# Fitting a minibinder to a hemerythrin-like helical face

How can a small protein cover a surface where greasy side chains lie among polar ones? Burying hydrocarbon is generally favorable, but polar groups stripped of water need new partners. The target posing this problem is a hemerythrin-like metal-binding domain protein from Noviherbaspirillum. All structures and outcomes here are computed from predicted interfaces, not measured.

Target sequence: MCITLTPDSTTLGIAFMDDAHDALHRKLDQFSALSDDAFASAFEELIENVRAHFAEEEQAMQAIDFAGTSCHRGQHVQALSALHHALQRIREGAIAEGREVIGLFSQWLNFHIGSMDAMLALVMRDVQAEKASCVAA

Starting binder, 79 residues: DLYEELYELLEEFKEDFEEEFDDGSSLEGFILKQMVENVFFLIEFGRDGSDDVREYVEDRMEKMKDNLKRFKKFLKKLR

In silico complex, binder last:
Amino acid sequence: MCITLTPDSTTLGIAFMDDAHDALHRKLDQFSALSDDAFASAFEELIENVRAHFAEEEQAMQAIDFAGTSCHRGQHVQALSALHHALQRIREGAIAEGREVIGLFSQWLNFHIGSMDAMLALVMRDVQAEKASCVAA
Amino acid sequence: DLYEELYELLEEFKEDFEEEFDDGSSLEGFILKQMVENVFFLIEFGRDGSDDVREYVEDRMEKMKDNLKRFKKFLKKLR
């Protein structure tokens, strides 16, 4: 039995993923309290944090030759493209649009974690379990 | 049954929001398309899995239903 039977809502059981997802959720939650003046700078920081986390996941997928890599990476590219477009709109003064995007991205992130990332995490745990079983024998 | 339940929920969701989401027009439509892709990914992953994998996929499908309900509520607030 794998560790997935004791989940928090988005906990996957892979430390680097869970840590990054927690940090992203915390950063997203902070946006509602930000002034308009602080919004663009915080949004830039969000984009960089998202990019860095996606790069970590893509490295993990490559390391295990994950069958779902193309689809998963494609979603990462499209999400970052949407965030960059939103940042451009924010810099043009459309702060209200930026706040809407934060809400939409938060929803997208939950779907992405609960499906694409969850399957990646399951495969990673199976690979780790096979290695541990071979060593312990 | 897992396939049919989630498939029916997705079709219901697409029908409820078809008029609000044009294929080429919005971030909402982009997110909906990726949600559909994610659901099919879960279904296919579980089809070939062991009992433990299938149980994990069922748990994720239940969470997906909750997320779709939240997204529906979120979209209604935007309109």
């Amino acid at each position: 039995m794998c560790i997935t039977l004791t989940p928090d809502s988005t906990t996957l059981g892979i430390a680097f993923m869970d840590d990054a997802h927690d940090a992203l959720h915390r950063k997203l939650d902070q946006f509602s309290a930000l002034s308009d003046d602080a919004f663009a700078s915080a949004f830039e920081e969000l984009i960089e944090n998202v990019r860095a986390h996606f790069a970590e996941e893509e490295q993990a997928m490559q390391a295990i030759d994950f069958a779902g890599t193309s689809c998963h990476r494609g979603q990462h590219v499209q999400a970052l493209s949407a965030l960059h477009h939103a940042l451009q709109r924010i810099r043009e003064g459309a702060i209200a649009e930026g706040r809407e995007v934060i809400g939409l991205f938060s929803q997208w992130l939950n779907f992405h974690i609960g499906s694409m990332d969850a399957m990646l995490a399951l495969v990673m745990r199976d690979v780790q379990a096979e290695k541990a079983s071979c060593v312990a024998a | 049954d897992l396939y049919e339940e989630l498939y029916e929920l997705l079709e219901e969701f697409k029908e409820d929001f078809e008029e609000e989401f044009d294929d080429g027009s919005s971030l909402e439509g982009f997110i909906l398309k990726q949600m559909v892709e994610n659901v099919f990914f879960l279904i296919e992953f579980g089809r070939d899995g062991s009992d433990d994998v299938r149980e994990y996929v069922e748990d994720r499908m239940e969470k997906m239903k909750d997320n779709l309900k939240r997204f529906k509520k979120f979209l209604k607030k935007l309109r």

The binder meets the target with helices 3 and 4. Each mutant is made from, and compared with, the incumbent, the best design so far. Residues belong to the binder unless marked as the target's.

## The two contact helices

The R60E/L68K mutant's predicted grip on the target is far looser than before. Arg60 rests on target Ala118 and Leu68 on target Phe111, whereas the mutant cannot be placed reliably. Burying lysine's charge could be costly, but neither mutation is tested alone.

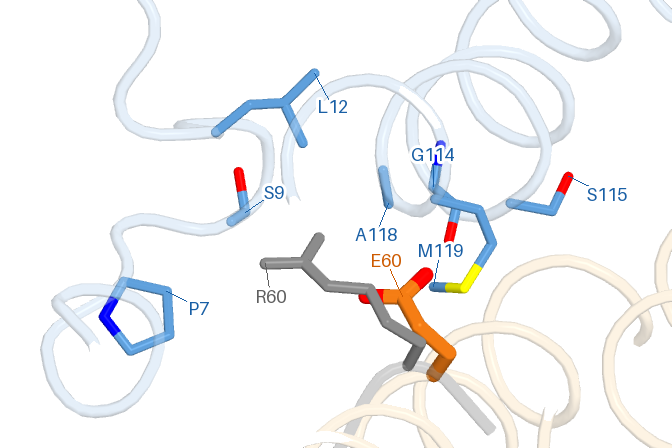
R60E overlaid on the earlier pose near target Ser9, Gly114 and Ala118, with the old side chain gray, the new orange and target residues blue. These views use one predicted model apiece and draw its polar contacts as dashes; the text goes by what most predictions agree on, which may be fewer bonds.

Checking E37D in silico suggests a wash, so the incumbent stays. Glu37 only grazes target Gln75, and the shorter aspartate has no lasting contact, so there is probably little to lose.

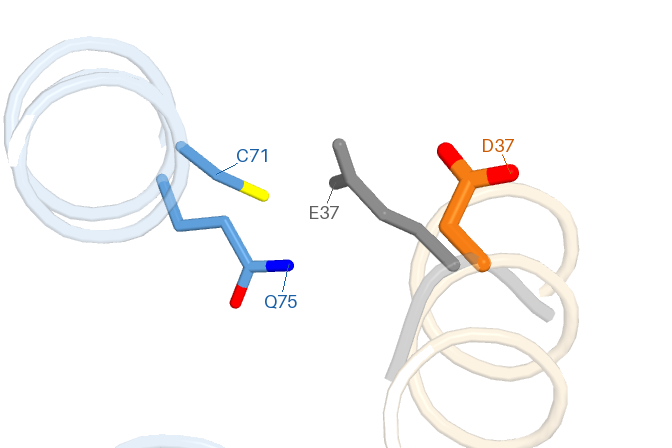
E37D beside target Cys71 and Gln75.

The L27M/E37D/F45M combination seems to help in the model and becomes the incumbent. Leu27 touches target Val101 and Leu104; Met27 reaches target Ala82, Leu104 and Phe105, perhaps because its unbranched chain bends to fit. Met45 keeps the old ring's contact with target Met119 but not target Val123, and Asp37 stays clear. Elsewhere, Arg60 gains a hydrogen bond to the backbone of target Thr11, while Leu42, Tyr56 and Val57 leave target Met119. No single mutation can claim the gain.

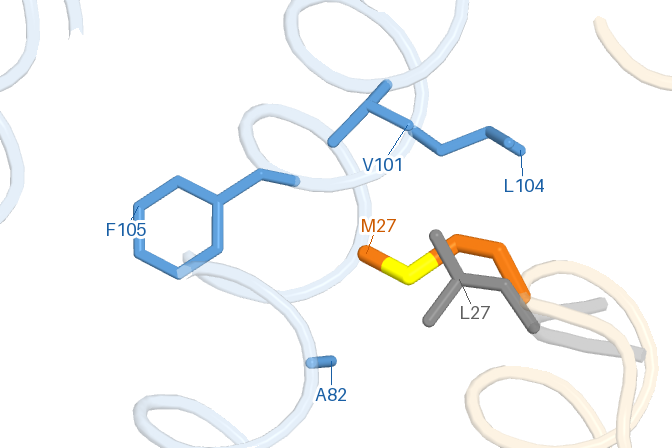
L27M among target Ala82, Val101, Leu104 and Phe105.

Logging E28Q/M35H. Predicted affinity for the target: much worsened. Gln28 removes Glu28's like-charge pairing with target Glu100 and hydrogen-bonds to the backbone of target Met1. His35, like Met35, touches target Phe111. However, the binder shifts, and Gln34 loses its hydrogen bond to target Trp108. Histidine may be too polar here, although the two effects are entangled.

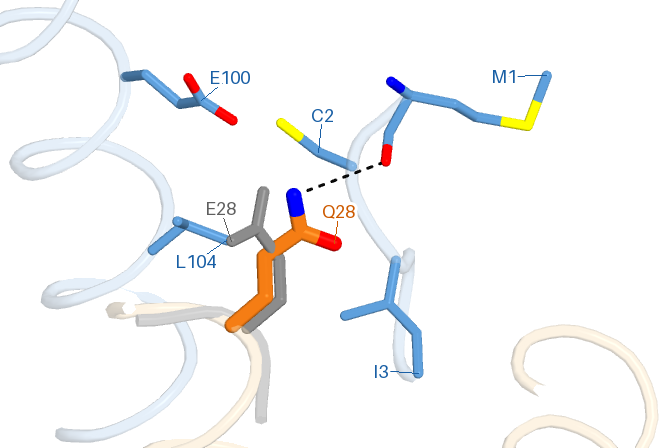
E28Q near target Met1, Glu100 and Leu104.

L42W/L68A/F71H is likely a major setback, by prediction. In the incumbent, Leu42 meets target Ser115, Leu68 meets target Phe111, and Phe71 spans target Gln107 and Phe111. The mutant yields no trustworthy arrangement. Crowding by tryptophan or thinner hydrophobic cover over target Phe111 could be responsible.

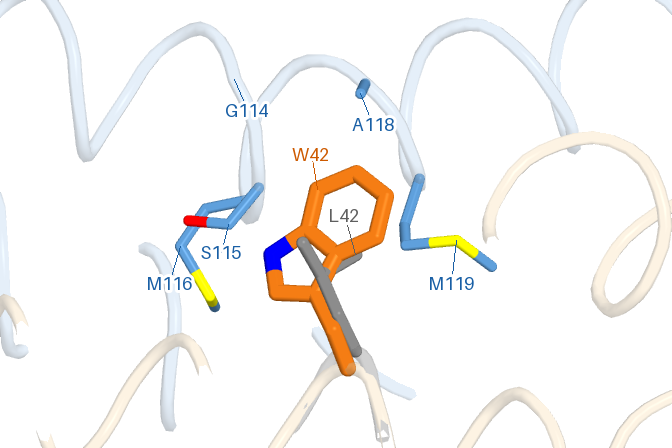
L42W overlaid on the earlier pose near target Ser115, Ala118 and Met119.

## Around target Met119 and Leu122

The V53I mutant's modelled grip is tighter than before, and it takes over as incumbent. Both valine and isoleucine lie against target Leu122, and distant Met27 picks up target Val101. The extra carbon may fill space better, though the local contacts do not show why it helps.

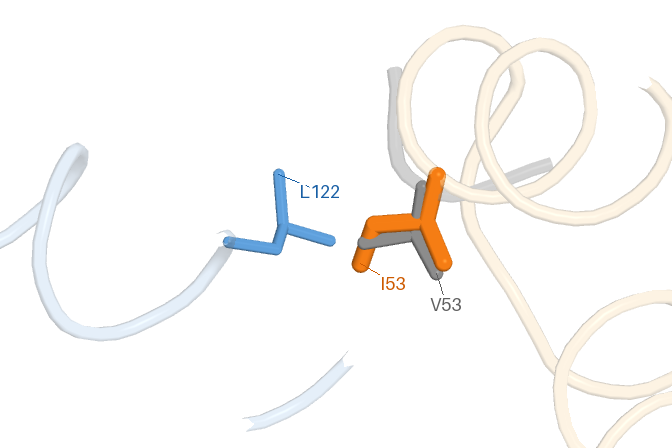
V53I beside target Leu122.

Checked in silico, Y56E looks like a severe downgrade. Tyr56 hydrogen-bonds to the backbone of target Ala118 and lies across that residue and target Leu122. Glu56 keeps the leucine contact and forms a salt bridge with target Arg125, but loses the alanine entirely. The ion pair apparently cannot replace a ring that both covers hydrocarbon and positions a hydroxyl.

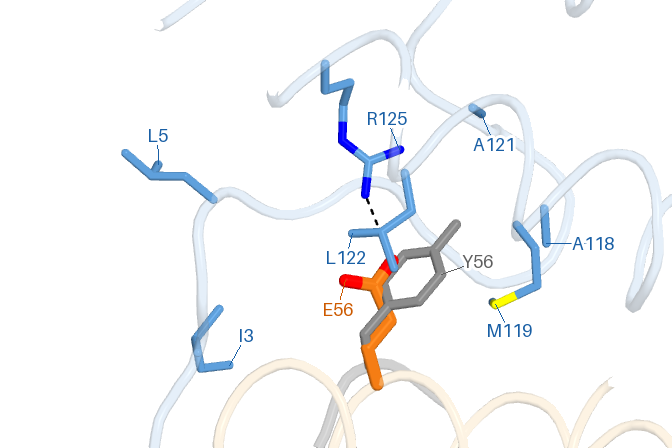
Y56E near target Ala118, Leu122 and Arg125.

The F41L/L42F pair seems to help predicted binding and is carried forward. Phe41 covers target Ser115, Met116 and Met119, whereas Leu41 just brushes target Met116. Phe42 keeps its predecessor's contact with target Ser115 and adds target Met119. Asn38 and Met64 also gain packing, while Phe30 and Phe71 lose some. Moving the ring one position along may seat the helix better, but the credit belongs to the pair.

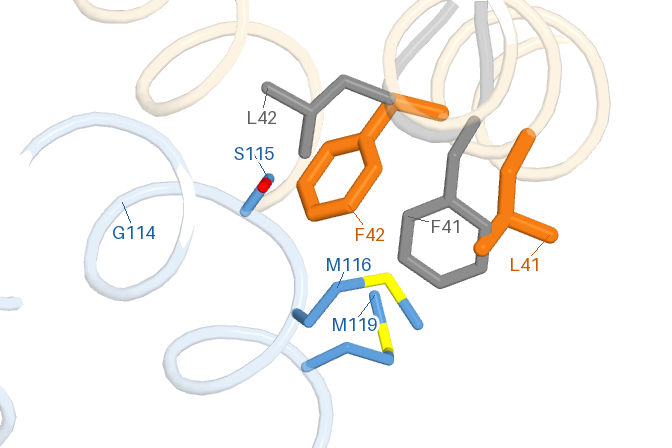
F41L and L42F against target Ser115, Met116 and Met119.

## The aromatic center and its flanks

Logging I31M. Computed affinity: sharply worsened. Ile31 sits against target Leu104 and Trp108; Met31 keeps both and adds target Gln107. The contacts do not explain the drop. Possibly the stiffer, branched isoleucine fits with less loss of freedom.

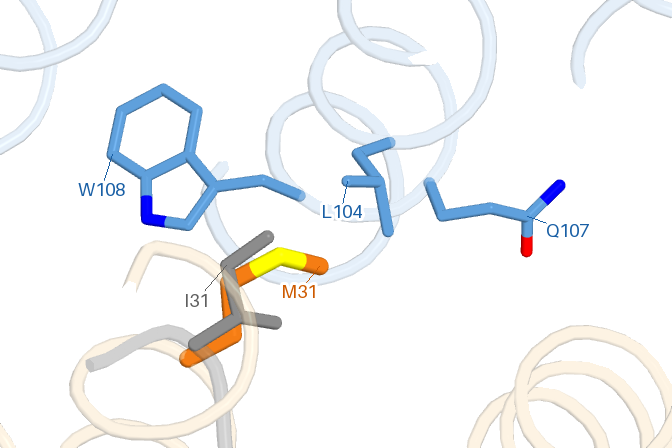
I31M beside target Leu104, Gln107 and Trp108.

M35H/Y56H/R60V is predicted to be a large setback. In the incumbent, Met35 touches target Phe111, while Tyr56 and Arg60 hydrogen-bond to the target backbone at Ala118 and Thr11, respectively. With all three replaced, no dependable complex emerges, and the blame cannot be divided.

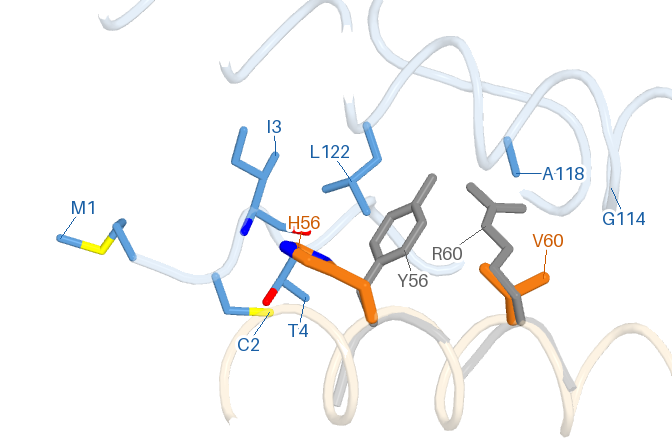
R60V and Y56H overlaid on the earlier pose near target Gly114, Ala118 and Leu122.

The N38T/Y56H/D59N mutant's expected grip is much looser than before. Asn38 hydrogen-bonds to target Gln75 and Ser115, but Thr38 keeps only the first bond. His56 retains target Leu122 and loses target Ala118, while position 59 makes no stable contact either way. The shorter side chains at 38 and 56 plausibly fall short of their partners.

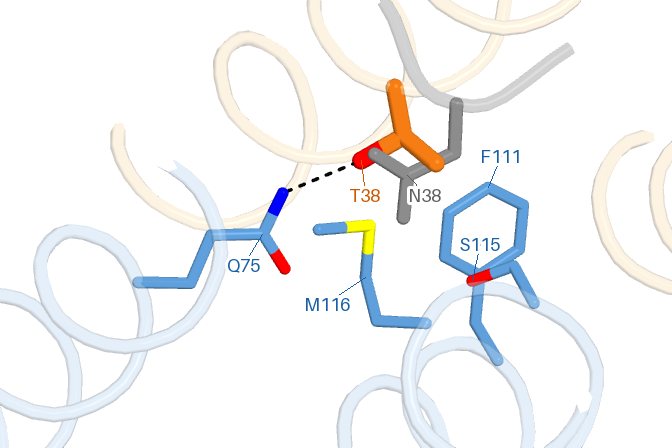
N38T among target Gln75, Phe111, Ser115 and Met116.

An in silico check of E28Y/M35H/Y56H points to a steep downgrade. Tyr28 replaces the like-charge pairing with a hydrogen bond to target Glu100, and His35 still meets target Phe111. His56 again gives up target Ala118, a plausible cost, though any of the three mutations may contribute.

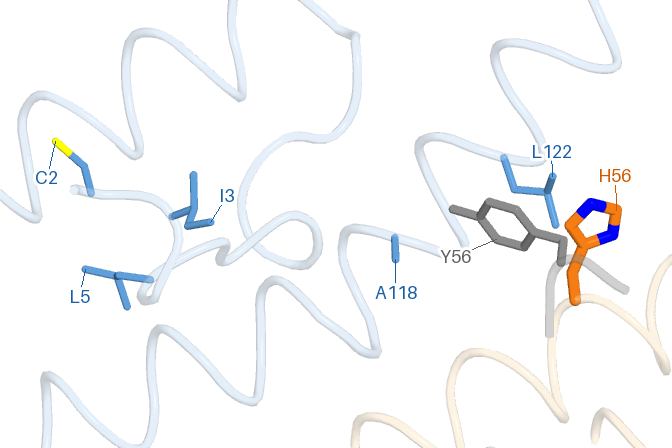
Y56H near target Ile3, Ala118 and Leu122.

## The rim at target Glu100

The E28Y/R70K change seems to hurt badly in the model. Tyr28 keeps Glu28's contact with target Leu104 and again bonds to target Glu100, while Lys70 loses only Arg70's glancing touch on target Gln107. These contacts leave the result unexplained.

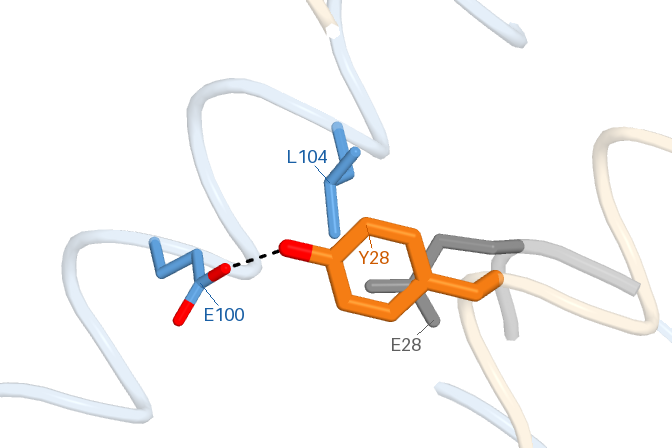
E28Y beside target Glu100 and Leu104.

Logging E28Y alone. Predicted affinity: greatly worsened. Glu28 lies on target Leu104, near the like charge of target Glu100, yet the tyrosine mutant has no reliable placement. This mutation is therefore harmful without R70K. Glutamate may support the binder's own helix or suit a solvent-exposed edge.

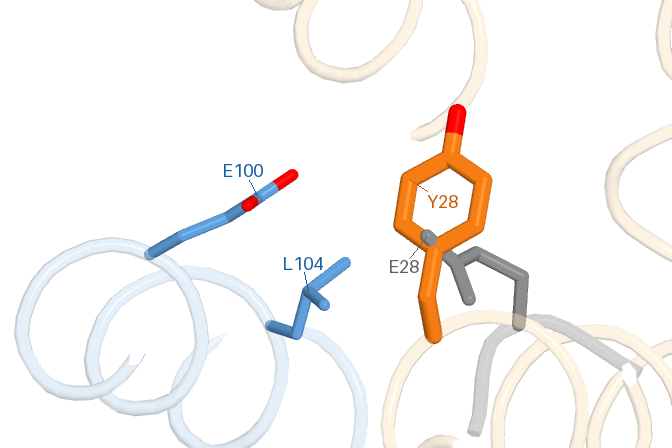
E28Y with target Glu100 and Leu104.

## Helix 3 over target Phe111 and Ser115

N38T is likely a serious setback, according to the prediction. Thr38 preserves Asn38's hydrogen bond to target Gln75 and its packing against target Phe111 and Met116, but loses target Ser115. Asparagine's amide seems to bridge two polar partners in a way threonine cannot.

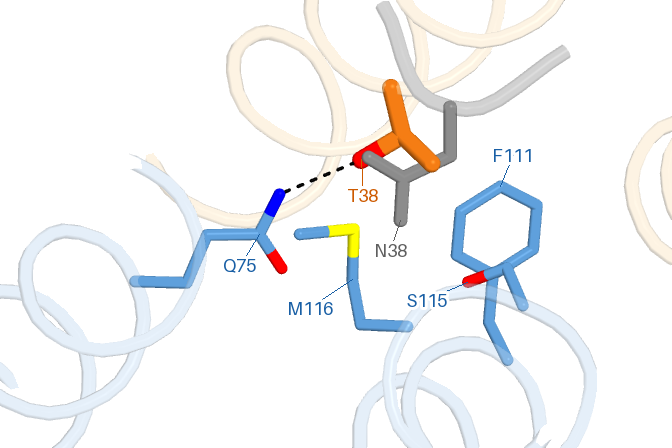
N38T with target Gln75, Phe111, Ser115 and Met116.

The M35H mutant's computed grip is far looser than before. Met35 lies against target Phe111, whereas this mutant finds no convincing pose. Earlier His35 mutants fare poorly even when that contact survives, suggesting that a rigid, polar ring is a poor substitute for flexible, nonpolar methionine.

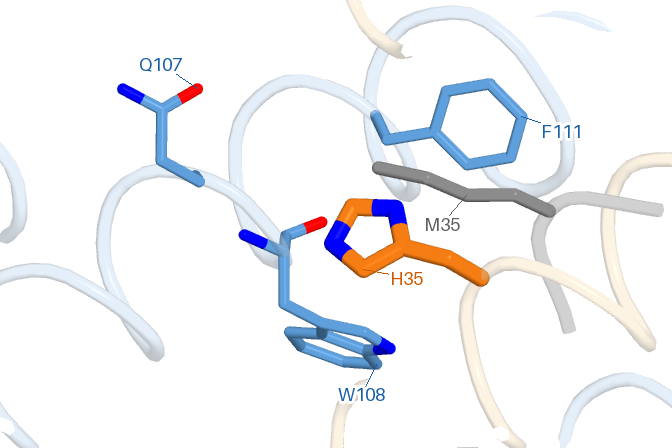
M35H near target Gln107, Trp108 and Phe111.

## The whole interface

The best design carries L27M, E37D, F41L, L42F, F45M and V53I. It is predicted to bind far better than the start, with a confidently modelled interface.

Final sequence: DLYEELYELLEEFKEDFEEEFDDGSSMEGFILKQMVDNVFLFIEMGRDGSDDIREYVEDRMEKMKDNLKRFKKFLKKLR

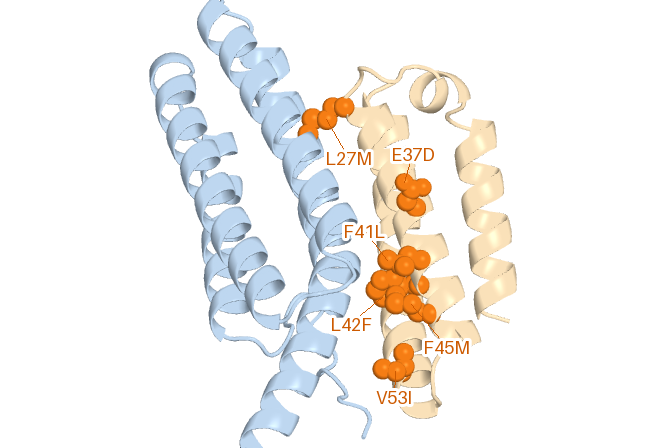
The final complex, with the target pale blue, the binder pale orange and side chains that differ from the start as orange spheres.

The predictions favor a hydrophobic binder face with well-placed hydrogen bonds. Single mutations support branched Ile31 against target Leu104 and Trp108, nonpolar Met35 against target Phe111, the Asn38 amide between target Gln75 and Ser115, and the Tyr56 ring and hydroxyl at target Ala118. They also favor isoleucine over valine at 53.

Combined mutations support methionines at 27 and 45, and Leu41 paired with aromatic Phe42. Met64 and Leu68 cover target Phe111, Phe71 and Phe74 cover target Leu104 and Gln107, and Gln34 and Arg60 supply hydrogen bonds, although none is tested alone. Position 37 tolerates either acid.

The predictions disfavor methionine at 31, histidine at 35, threonine at 38 and glutamate at 56, as well as every combination that introduces His56 or replaces Leu68. They also favor keeping Glu28 despite its acidic neighbor on the target: here, a new hydrogen bond or salt bridge is not enough to improve predicted binding.